# Side-chain changes at the interface of an antibody Fv with IscX

The starting design was an antibody Fv modelled against the Fe-S assembly protein IscX from Chloroflexota. No experiments were involved: all structures and binding outcomes described here were computed.

Target sequence: MADPLYWDDAYPIALLLRTAHPNVADPTTLDLNLLRDWVIGLDGFSDDRDAWPVEWLERIQMEWVELL

Starting design: VH: QVQLVQSGAEVKKPGSSVKVSCKASGGPLSKLALGWVRQAPGQGLEWVGSVIPLLDITNYARKFQGRVTITADKSSNIAYMELTSLRFEDTAVYYCARASPSSGYYRRRGQADSRDVWGQGTTVTVSS VL: QSALTQPPSASGSPGQSVTISCTGTYNDVGRYSFISWYQQHAGKVPKLMIFENSNRPSGVPDRFSGSKSGNTASLTVSGLQAEDEADYYCSSWLRKLFKWVFGGGTKLTVL

Co-folded model of the target and the binder:
């Protein structure tokens, strides 16, 4: 079982998303609903699926951009 | 709150090896970018290497390439740094620390974050 | 040798302000790099004072402020107190390279 992931785990989430979606050239252009669904679909995701403020998704995008 | 606790001081002879442990508690090591940093007496902070335990990615400072191995065991929540072929100039305090303080700020509840996480340091003395 | 350049020393009298610079290459301090500042008293572990260029962790007094412009980050300590006498390091985590860069450190003396 992977360690539980919460919305504010932006750096671990970005690492996993980069691995899962290696062809994404610019994460800041992603539809946020798609990004939310990808985060929720990560193994070990354990946070509230309905309580995702845009700020957390935008932080995840920034962390992901910085990995590319 | 995440804490990092390191193994005890070591006295080593030139040419030998040292392996320093760094145990995380209060949170999983897998969520960290973990850095190893040393400080020789009277000197500044010097990066030795890093590990990203989630993906088992490592990088080492060019100065230590070939002499250092950094590992992380996610199941035990312990990271290790092994430095081989020790020299007198390797005498230093060795720290493990969270290298990237970039999460936790956006939590709605304003919970205390673990951005500033350093082990207590491990003194390694290389002498004849 | 450090890729981040700091002055080796700085000083000020109690109540004054001092600014410590940290200059790197475009890859170390550039547009998307986050700069951190650490305070280290003699014999102590470093303490995070500023992260993400200008943010203070909980418990750090607001007389510590950080900024970044171009390839130069700055730490400003206003209202200097005797306890501010310490070594100060700028640092950057290079996410793409998984590399942790430190400046050479600045010894701040309170006169």
């Amino acid at each position: 079982m992977a360690d539980p992931l919460y919305w504010d785990d932006a750096y671990p989430i970005a690492l996993l998303l980069r691995t899962a979606h290696p062809n994404v050239a610019d994460p800041t252009t992603l539809d946020l609903n798609l990004l939310r669904d990808w985060v929720i679909g990560l193994d070990g995701f354990s946070d509230d699926r309905d309580a995702w403020p845009v700020e957390w998704l935008e932080r995840i995008q920034m962390e992901w951009v910085e990995l590319l | 709150q995440v804490q990092l606790v390191q193994s005890g001081a070591e006295v080593k002879k030139p040419g030998s090896s040292v392996k320093v442990s760094c145990k995380a508690s209060g949170g999983p090591l897998s969520k960290l970018a973990l850095g190893w940093v040393r400080q020789a007496p009277g000197q500044g902070l010097e990066w030795v290497g890093s590990v990203i335990p989630l993906l088992d990615i490592t990088n080492y400072a060019r100065k230590f390439q070939g002499r250092v191995t950094i590992t992380a065991d996610k199941s035990s929540n312990i990271a290790y740094m092994e430095l081989t072929s020790l020299r007198f100039e390797d005498t230093a305090v060795y720290y493990c620390a969270r290298a990237s303080p970039s999460s936790g700020y956006y939590r709605r509840r304003g919970q205390a974050d673990s951005r500033d996480v350093w082990g207590q340091g491990t003194t390694v003395t290389v002498s004849s | 040798q450090s890729a981040l350049t700091q002055p080796p020393s700085a000083s000020g009298s109690p109540g004054q302000s001092v600014t410590i610079s940290c200059t790197g290459t475009y890859n170390d301090v550039g547009r998307y790099s986050f700069i951190s500042w650490y305070q280290q008293h003699a014999g102590k572990v470093p303490k995070l004072m500023i992260f993400e260029n200008s943010n203070r962790p909980s418990g750090v007094p607001d007389r510590f402020s950080g900024s970044k412009s171009g390839n130069t980050a700055s730490l400003t300590v206003s209202g200097l107190q005797a306890e501010d006498e310490a070594d100060y390091y700028c640092s950057s985590w290079l996410r793409k390279l998984f590399k942790w860069v430190f400046g050479g450190g600045t010894k701040l003396t309170v006169l």

Binder residues carry the prefix H: (heavy) or L: (light), target residues carry none, and numbering is sequential along each chain.

CDR-H1 lay against the target's N-terminal loop, around Asp3 and Asp9, while CDR-H2 covered a hydrophobic helical patch formed by Pro12, Leu15 and Leu16. CDR-H3 reached Trp56 and Arg59, and the light chain faced the acidic C-terminal stretch around Glu63 and Glu66. Each round modified the best design so far, called the parent.

## Round 1

H:Ala33→Phe and H:Ile52→Leu replaced residues resting on Tyr11 and Leu15, respectively. Following these changes, the binder was predicted to bind more weakly. It could not be placed reliably, perhaps because phenylalanine crowded a space suited to alanine.

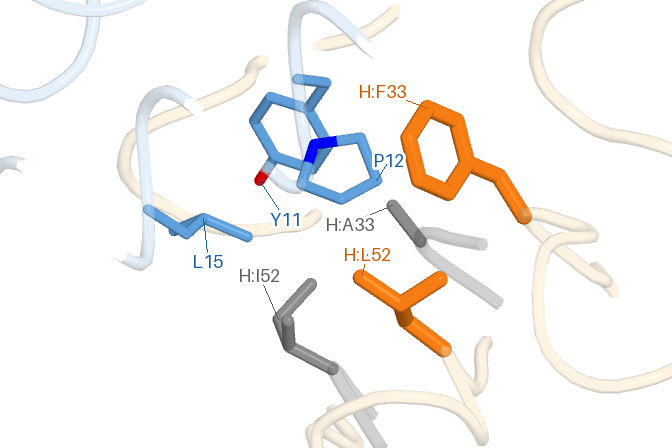
H:Ile52→Leu and H:Ala33→Phe beside Tyr11, Pro12 and Leu15, with old side chains gray, new ones orange and target residues blue. Dashes in these pictures mark polar contacts in a single prediction; the description keeps to bonds found in a majority of the models.

## Round 2

H:Tyr106→Arg, L:Asn53→Asp and L:Arg95→Val came together. H:Tyr106 had lain against Trp56 and hydrogen-bonded to Arg59, L:Arg95 had paired with Glu63 and touched Glu66, and L:Asn53 had no regular partner. The changes lowered predicted affinity. No dependable pose emerged, though repulsion between H:Arg106 and Arg59 may have contributed.

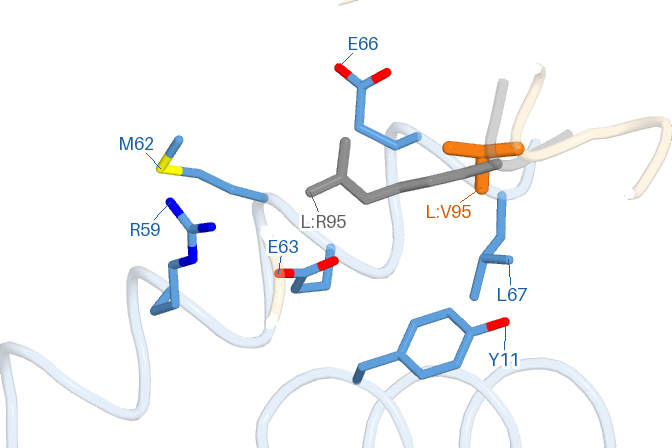
L:Arg95→Val among Tyr11, Arg59, Glu63 and Glu66.

## Round 3

H:Lys31→Ser was paired with L:Tyr32→Asn. The lysine had formed a salt bridge with Asp9, bonded to the Pro4 backbone and touched Pro12; the tyrosine had leaned on Glu66. The computed outcome was a complex of about unchanged stability, and the parent was kept. H:Ser31 only grazed Asp9 and Pro12, and L:Asn32 held no contact. Gains elsewhere, including a hydrogen bond from L:Ser33 to Glu66, may have compensated.

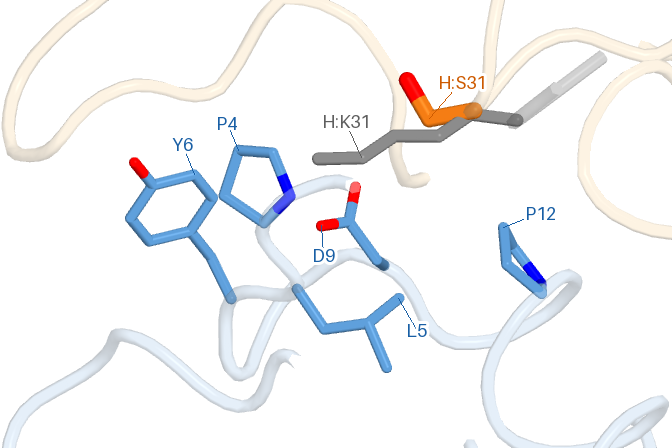
H:Lys31→Ser near Pro4, Asp9 and Pro12.

## Round 4

H:Leu54→Asn and H:Leu55→Phe altered two residues on the hydrophobic patch, and H:Ser102→Arg one that brushed Tyr11, Arg59 and Glu63. Grafting these onto the parent loosened its predicted grip. The binding mode became uncertain. A polar amide probably suited the patch poorly, although any of the three could have been responsible.

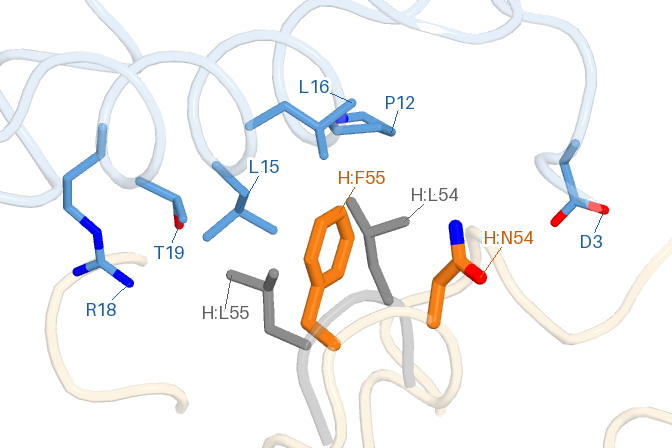
H:Leu55→Phe and H:Leu54→Asn with Pro12, Leu15 and Leu16.

## Round 5

H:Lys31→Met removed the amine that had engaged Pro4 and Asp9, while L:Phe34→Tyr altered a ring lying on Met62. Against the target, the variant was predicted to perform on par with the parent, which was retained. H:Met31 nestled against Asp3, Leu5 and Pro12, L:Tyr34 had no lasting contact, and H:Arg108 gained a salt bridge to Asp47. The new contacts plausibly offset those lost.

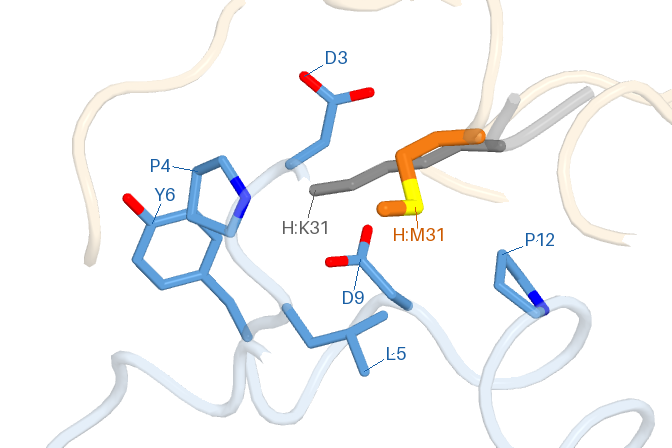
H:Lys31→Met beside Asp3, Leu5, Asp9 and Pro12.

## Round 6

H:Ile57→Thr and H:Ser103→Lys changed residues in marginal contact with Arg18 and Asp8, respectively. Following this pair, modelled binding was weaker. No trustworthy pose was obtained, and the faint original contacts did not explain the loss.

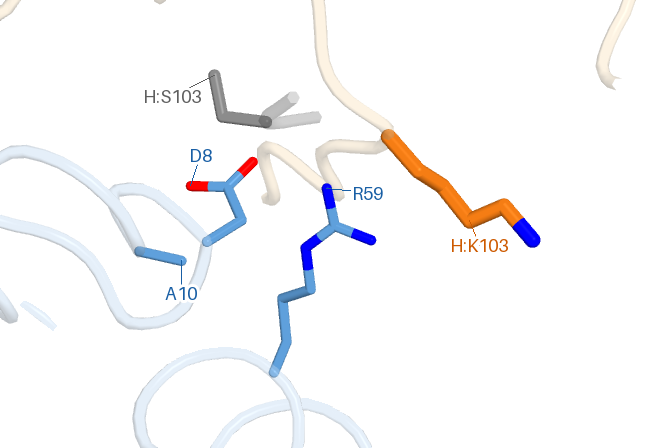
H:Ser103→Lys laid onto the parent's pose, near Asp8, Ala10 and Arg59.

## Round 7

H:Ala33→Val and H:Leu55→Ile introduced β-branching at residues touching Tyr11 and Leu15, and H:Ser102→Lys lengthened a side chain that skimmed Tyr11, Arg59 and Glu63. Their joint effect was to lower predicted affinity. The Fv's position was unresolved; crowding near Tyr11 or added positive charge beside Arg59 were possible causes.

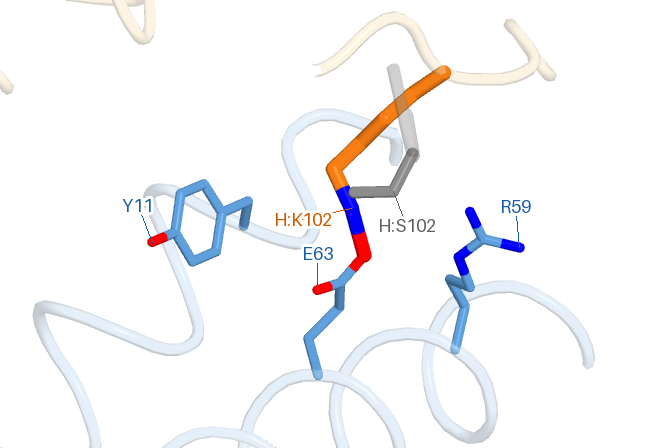
H:Ser102→Lys with Tyr11, Arg59 and Glu63.

## Round 8

H:Leu54→Ile changed the residue spanning Pro12, Leu15 and Leu16, and H:Arg108→Tyr one without a consistent partner. The outcome was a complex predicted to be about as stable as before, and neither change was kept. H:Ile54 held only Leu16, and H:Tyr108 remained unengaged. Conserving aliphatic character at H:54 apparently sufficed.

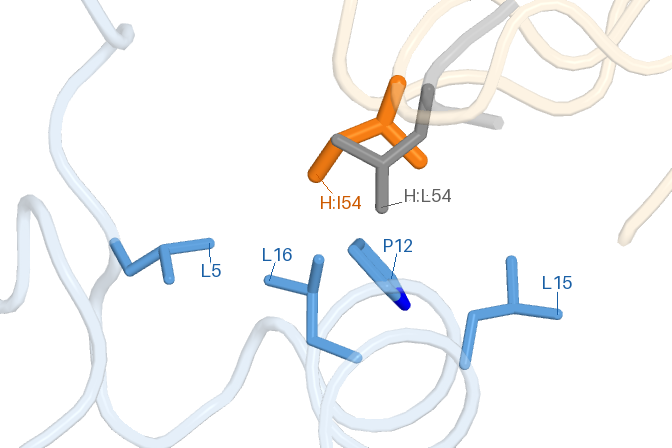
H:Leu54→Ile near Leu5, Pro12, Leu15 and Leu16.

## Round 9

H:Ser102→Gly was combined with L:Arg95→Asn. The serine had made only glancing contacts, while the arginine had paired with Glu63 and touched Glu66 but sat close to the like-charged Arg59. Grafting both onto the parent improved its predicted grip, and this variant became the new parent.

The H:Gly102 backbone hydrogen-bonded to Arg59, while L:Asn95 bonded to Tyr11 and lay against Glu66 and Leu67. L:Phe34 took over from L:Tyr32 on Glu66. Relieved repulsion and two new hydrogen bonds probably outweighed the lost salt bridge, though neither change was tested alone.

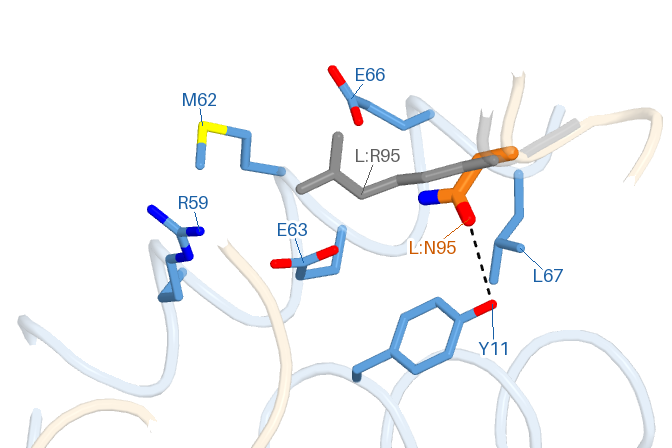
L:Arg95→Asn among Tyr11, Arg59, Glu63, Glu66 and Leu67.

## Round 10

H:Gly102→Asn altered the residue bonded to Arg59, and L:Lys96→Leu one that touched Leu68 and shared a backbone hydrogen bond with Glu66. Against the target, the variant was predicted to perform far worse than the parent. H:Asn102 bonded to Glu63 instead, and L:Leu96 kept only Leu68. The parent's contacts from H:Ser103 to Tyr11 and H:Arg108 to Asp8 also disappeared, suggesting that CDR-H3 had shifted.

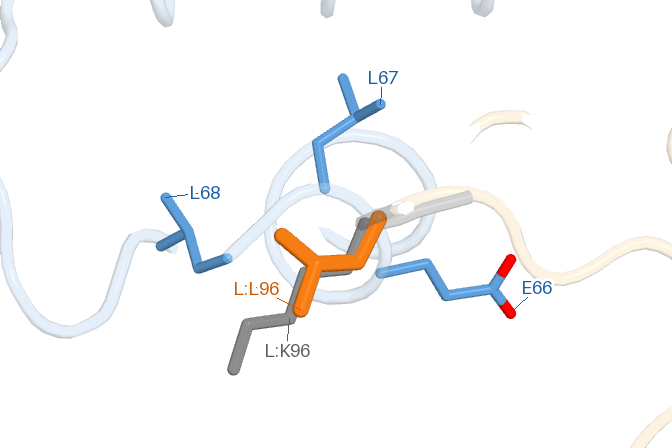
L:Lys96→Leu beside Glu66, Leu67 and Leu68.

## Round 11

H:Ser30→Glu, H:Leu54→Asn and H:Ser103→Ala replaced, respectively, a hydrogen-bond partner of Asp3, a cover for the hydrophobic patch and a contact with Tyr11. Following these changes, the binder was expected to bind far more weakly. It had no well-defined pose. An acid facing Asp3 and an amide on nonpolar surface were both plausible liabilities.

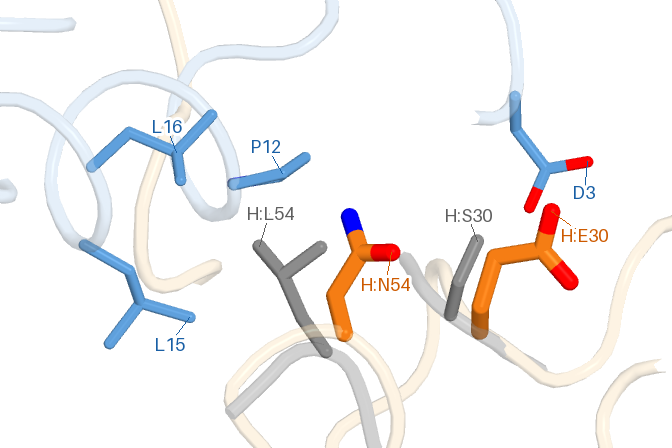
H:Leu54→Asn and H:Ser30→Glu laid onto the parent's pose, with Asp3, Pro12, Leu15 and Leu16.

## Round 12

CDR-L3 received L:Trp93→Asp, L:Lys96→Ser and L:Phe98→Asp. The tryptophan had grazed Tyr11, the lysine had engaged Glu66 and Leu68, and the phenylalanine had rested on Leu67. The changes sharply lowered predicted affinity. New contacts could not be assigned, but trading two aromatic rings for carboxylates near an acidic surface likely cost packing and added repulsion.

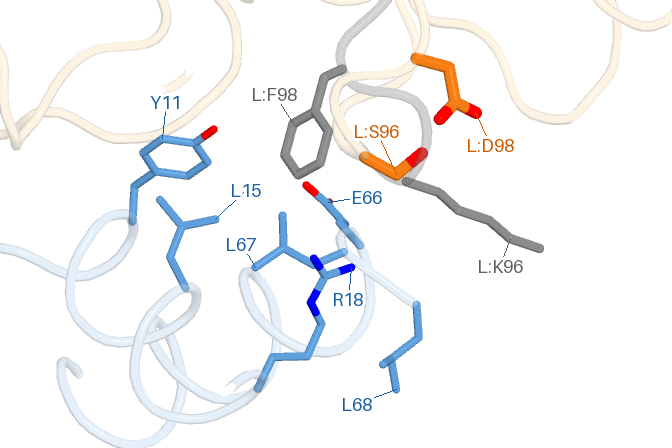
L:Lys96→Ser and L:Phe98→Asp near Tyr11, Leu15, Glu66, Leu67 and Leu68.

## Round 13

H:Lys31→Asp reversed the charge paired with Asp9, and H:Leu54→Arg put a charge where leucine had covered Pro12, Leu15 and Leu16. The computed outcome was a greatly destabilized complex. Its geometry was uncertain, but the aspartate may have repelled Asp9, and arginine would be costly to bury on the patch.

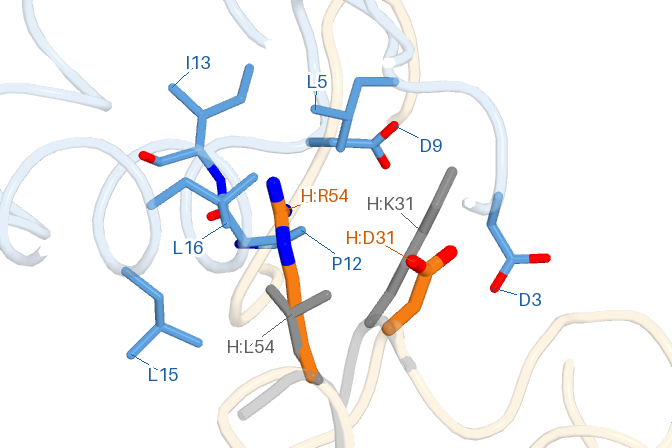
H:Leu54→Arg and H:Lys31→Asp laid onto the parent's pose, with Asp3, Asp9, Pro12, Leu15 and Leu16.

## Round 14

H:Lys31→Val, H:Ile52→Tyr and L:Phe34→Ser replaced partners of Asp9, Leu15 and Glu66, respectively. Grafting them onto the parent greatly loosened its modelled grip. No convincing arrangement was found. The tyrosine may have been too bulky beside Leu15, while the other two side chains shrank away from their partners.

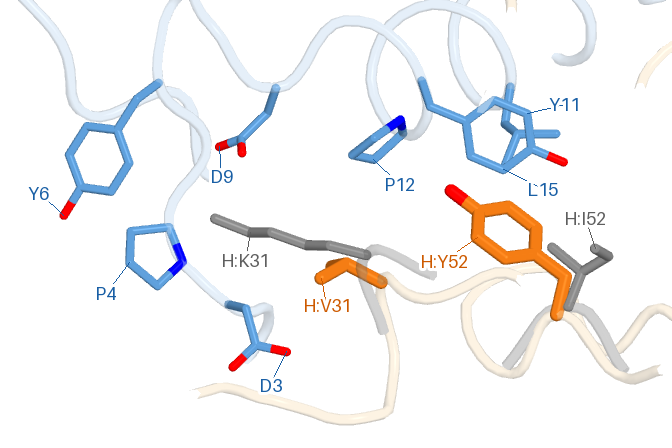
H:Lys31→Val and H:Ile52→Tyr laid onto the parent's pose, near Asp9, Tyr11, Pro12 and Leu15.

## Round 15

L:Tyr32→Phe removed a hydroxyl from a residue scarcely reaching Glu66, and L:Lys96→Leu again replaced the lysine engaging Glu66 and Leu68. This variant was predicted to fare far worse against the target than the parent. It could not be positioned with confidence. Because the aromatic change was conservative, lost positive charge near the acidic C-terminus seemed a reasonable, though unproven, explanation.

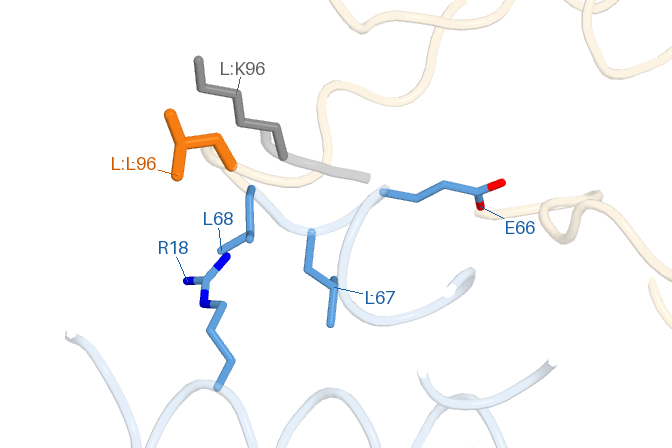
L:Lys96→Leu with Arg18, Glu66, Leu67 and Leu68.

## Round 16

L:Asn95→Leu, L:Lys96→Leu and L:Leu97→Gly rewrote three consecutive residues. The first had bonded to Tyr11, the second had engaged Glu66 and Leu68, and the third had no persistent contact. Following these changes, predicted binding was far weaker. The pose was indeterminate; lost polar interactions and a more flexible loop could each have contributed.

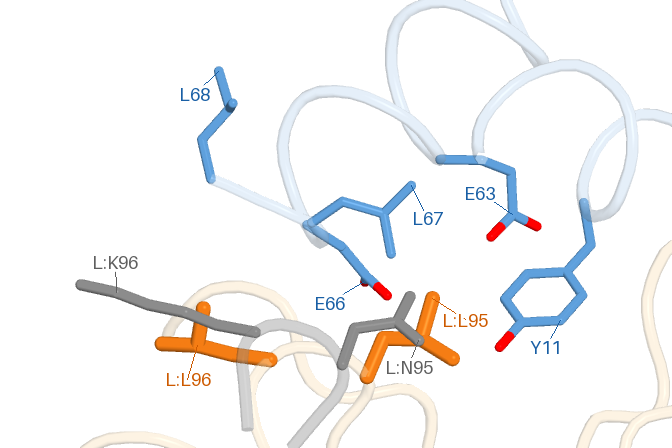
L:Asn95→Leu and L:Lys96→Leu near Tyr11, Glu63, Glu66 and Leu68.

## Round 17

H:Lys31→Pro replaced the partner of Pro4 and Asp9, and L:Asn95→Thr the residue bonded to Tyr11. Together they cut predicted affinity steeply. No reliable complex was modelled. Proline may have distorted CDR-H1, and threonine's hydroxyl may have fallen short of Tyr11.

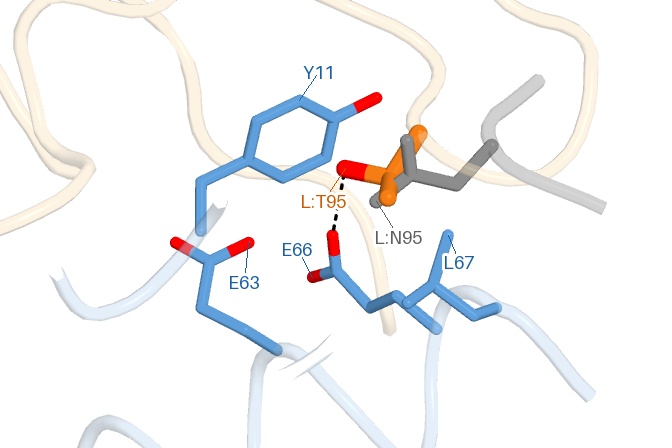
L:Asn95→Thr among Tyr11, Glu63, Glu66 and Leu67.

## Round 18

H:Pro28→Arg, H:Leu54→Ile and H:Ser103→Arg changed residues resting on Asp3, the hydrophobic patch and Tyr11, respectively. The computed outcome was a greatly stabilized complex, and the variant replaced the parent.

H:Arg28 formed a salt bridge with Asp3, H:Arg103 bridged both Glu63 and Glu66, and H:Ile54 kept all three patch contacts. H:Tyr105 settled on Trp56, while H:Gly102 and L:Glu52 lost their bonds to Arg59 and L:Asn95 left Glu66. The new salt bridges probably drove the gain, since isoleucine had been part of a neutral variant in round 8, but the arginines' shares could not be separated. Lysine at H:103 had accompanied a loss in round 6, possibly because L:Arg95 then still occupied Glu63, or because of the change at H:57.

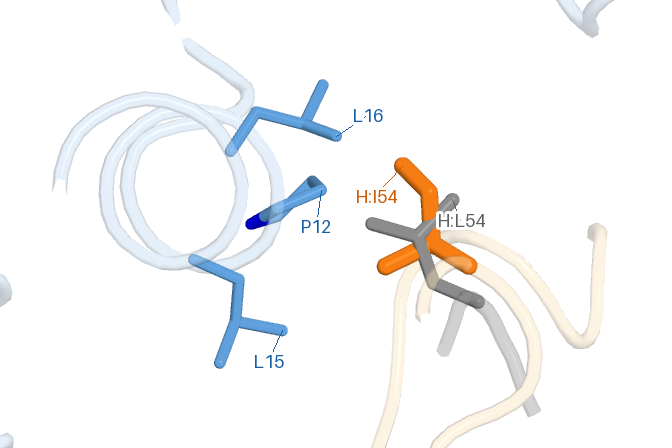
H:Leu54→Ile beside Pro12, Leu15 and Leu16.

## The resulting design and the target's preferences

The best design came from round 18 and was predicted to bind far better than the start. It carried H:Pro28→Arg, H:Leu54→Ile, H:Ser102→Gly, H:Ser103→Arg and L:Arg95→Asn.

Final design: VH: QVQLVQSGAEVKKPGSSVKVSCKASGGRLSKLALGWVRQAPGQGLEWVGSVIPILDITNYARKFQGRVTITADKSSNIAYMELTSLRFEDTAVYYCARASPGRGYYRRRGQADSRDVWGQGTTVTVSS VL: QSALTQPPSASGSPGQSVTISCTGTYNDVGRYSFISWYQQHAGKVPKLMIFENSNRPSGVPDRFSGSKSGNTASLTVSGLQAEDEADYYCSSWLNKLFKWVFGGGTKLTVL

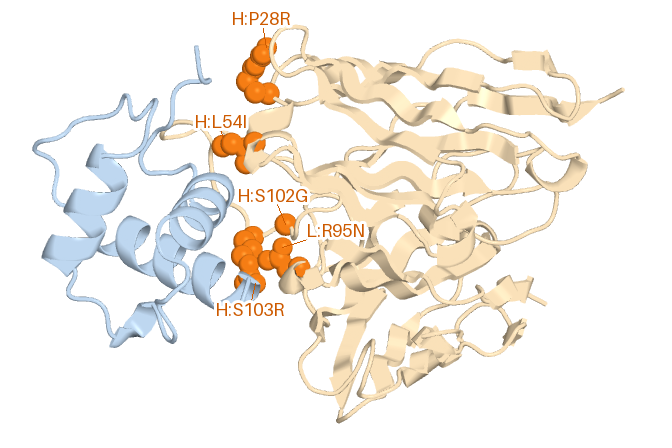
The final complex, with the target pale blue, the binder pale orange and side chains differing from the start as orange spheres.

Because changes always came in groups, preferences at single positions remained inferences. The predictions favored a hydrophobic center flanked by well-placed positive charges. At the center, aliphatic residues at H:52, H:54 and H:55 covered Pro12, Leu15 and Leu16, with L:Phe98 against Leu15 and Leu67. Tyr11 was met by the small H:Ala33 and a hydrogen bond from the neutral L:Asn95. On the flanks, the predictions favored arginine at H:28 for Asp3 and at H:103 for Glu63 and Glu66, supported by H:Ser30 on Asp3, glycine at H:102, H:Tyr105 on Trp56 and L:Lys96 beside Leu68. H:Lys31 paired with Asp9, although variants with serine or methionine there held level.

The predictions disfavored variants that put polar or charged residues at H:54, placed acids near the target's acidic ends, or enlarged H:33 or H:102. They also disfavored those that replaced L:Lys96, put valine, leucine or threonine at L:95, or put aspartate, valine or proline at H:31. Positive charge appeared most useful where it could reach a carboxylate while staying clear of Arg59.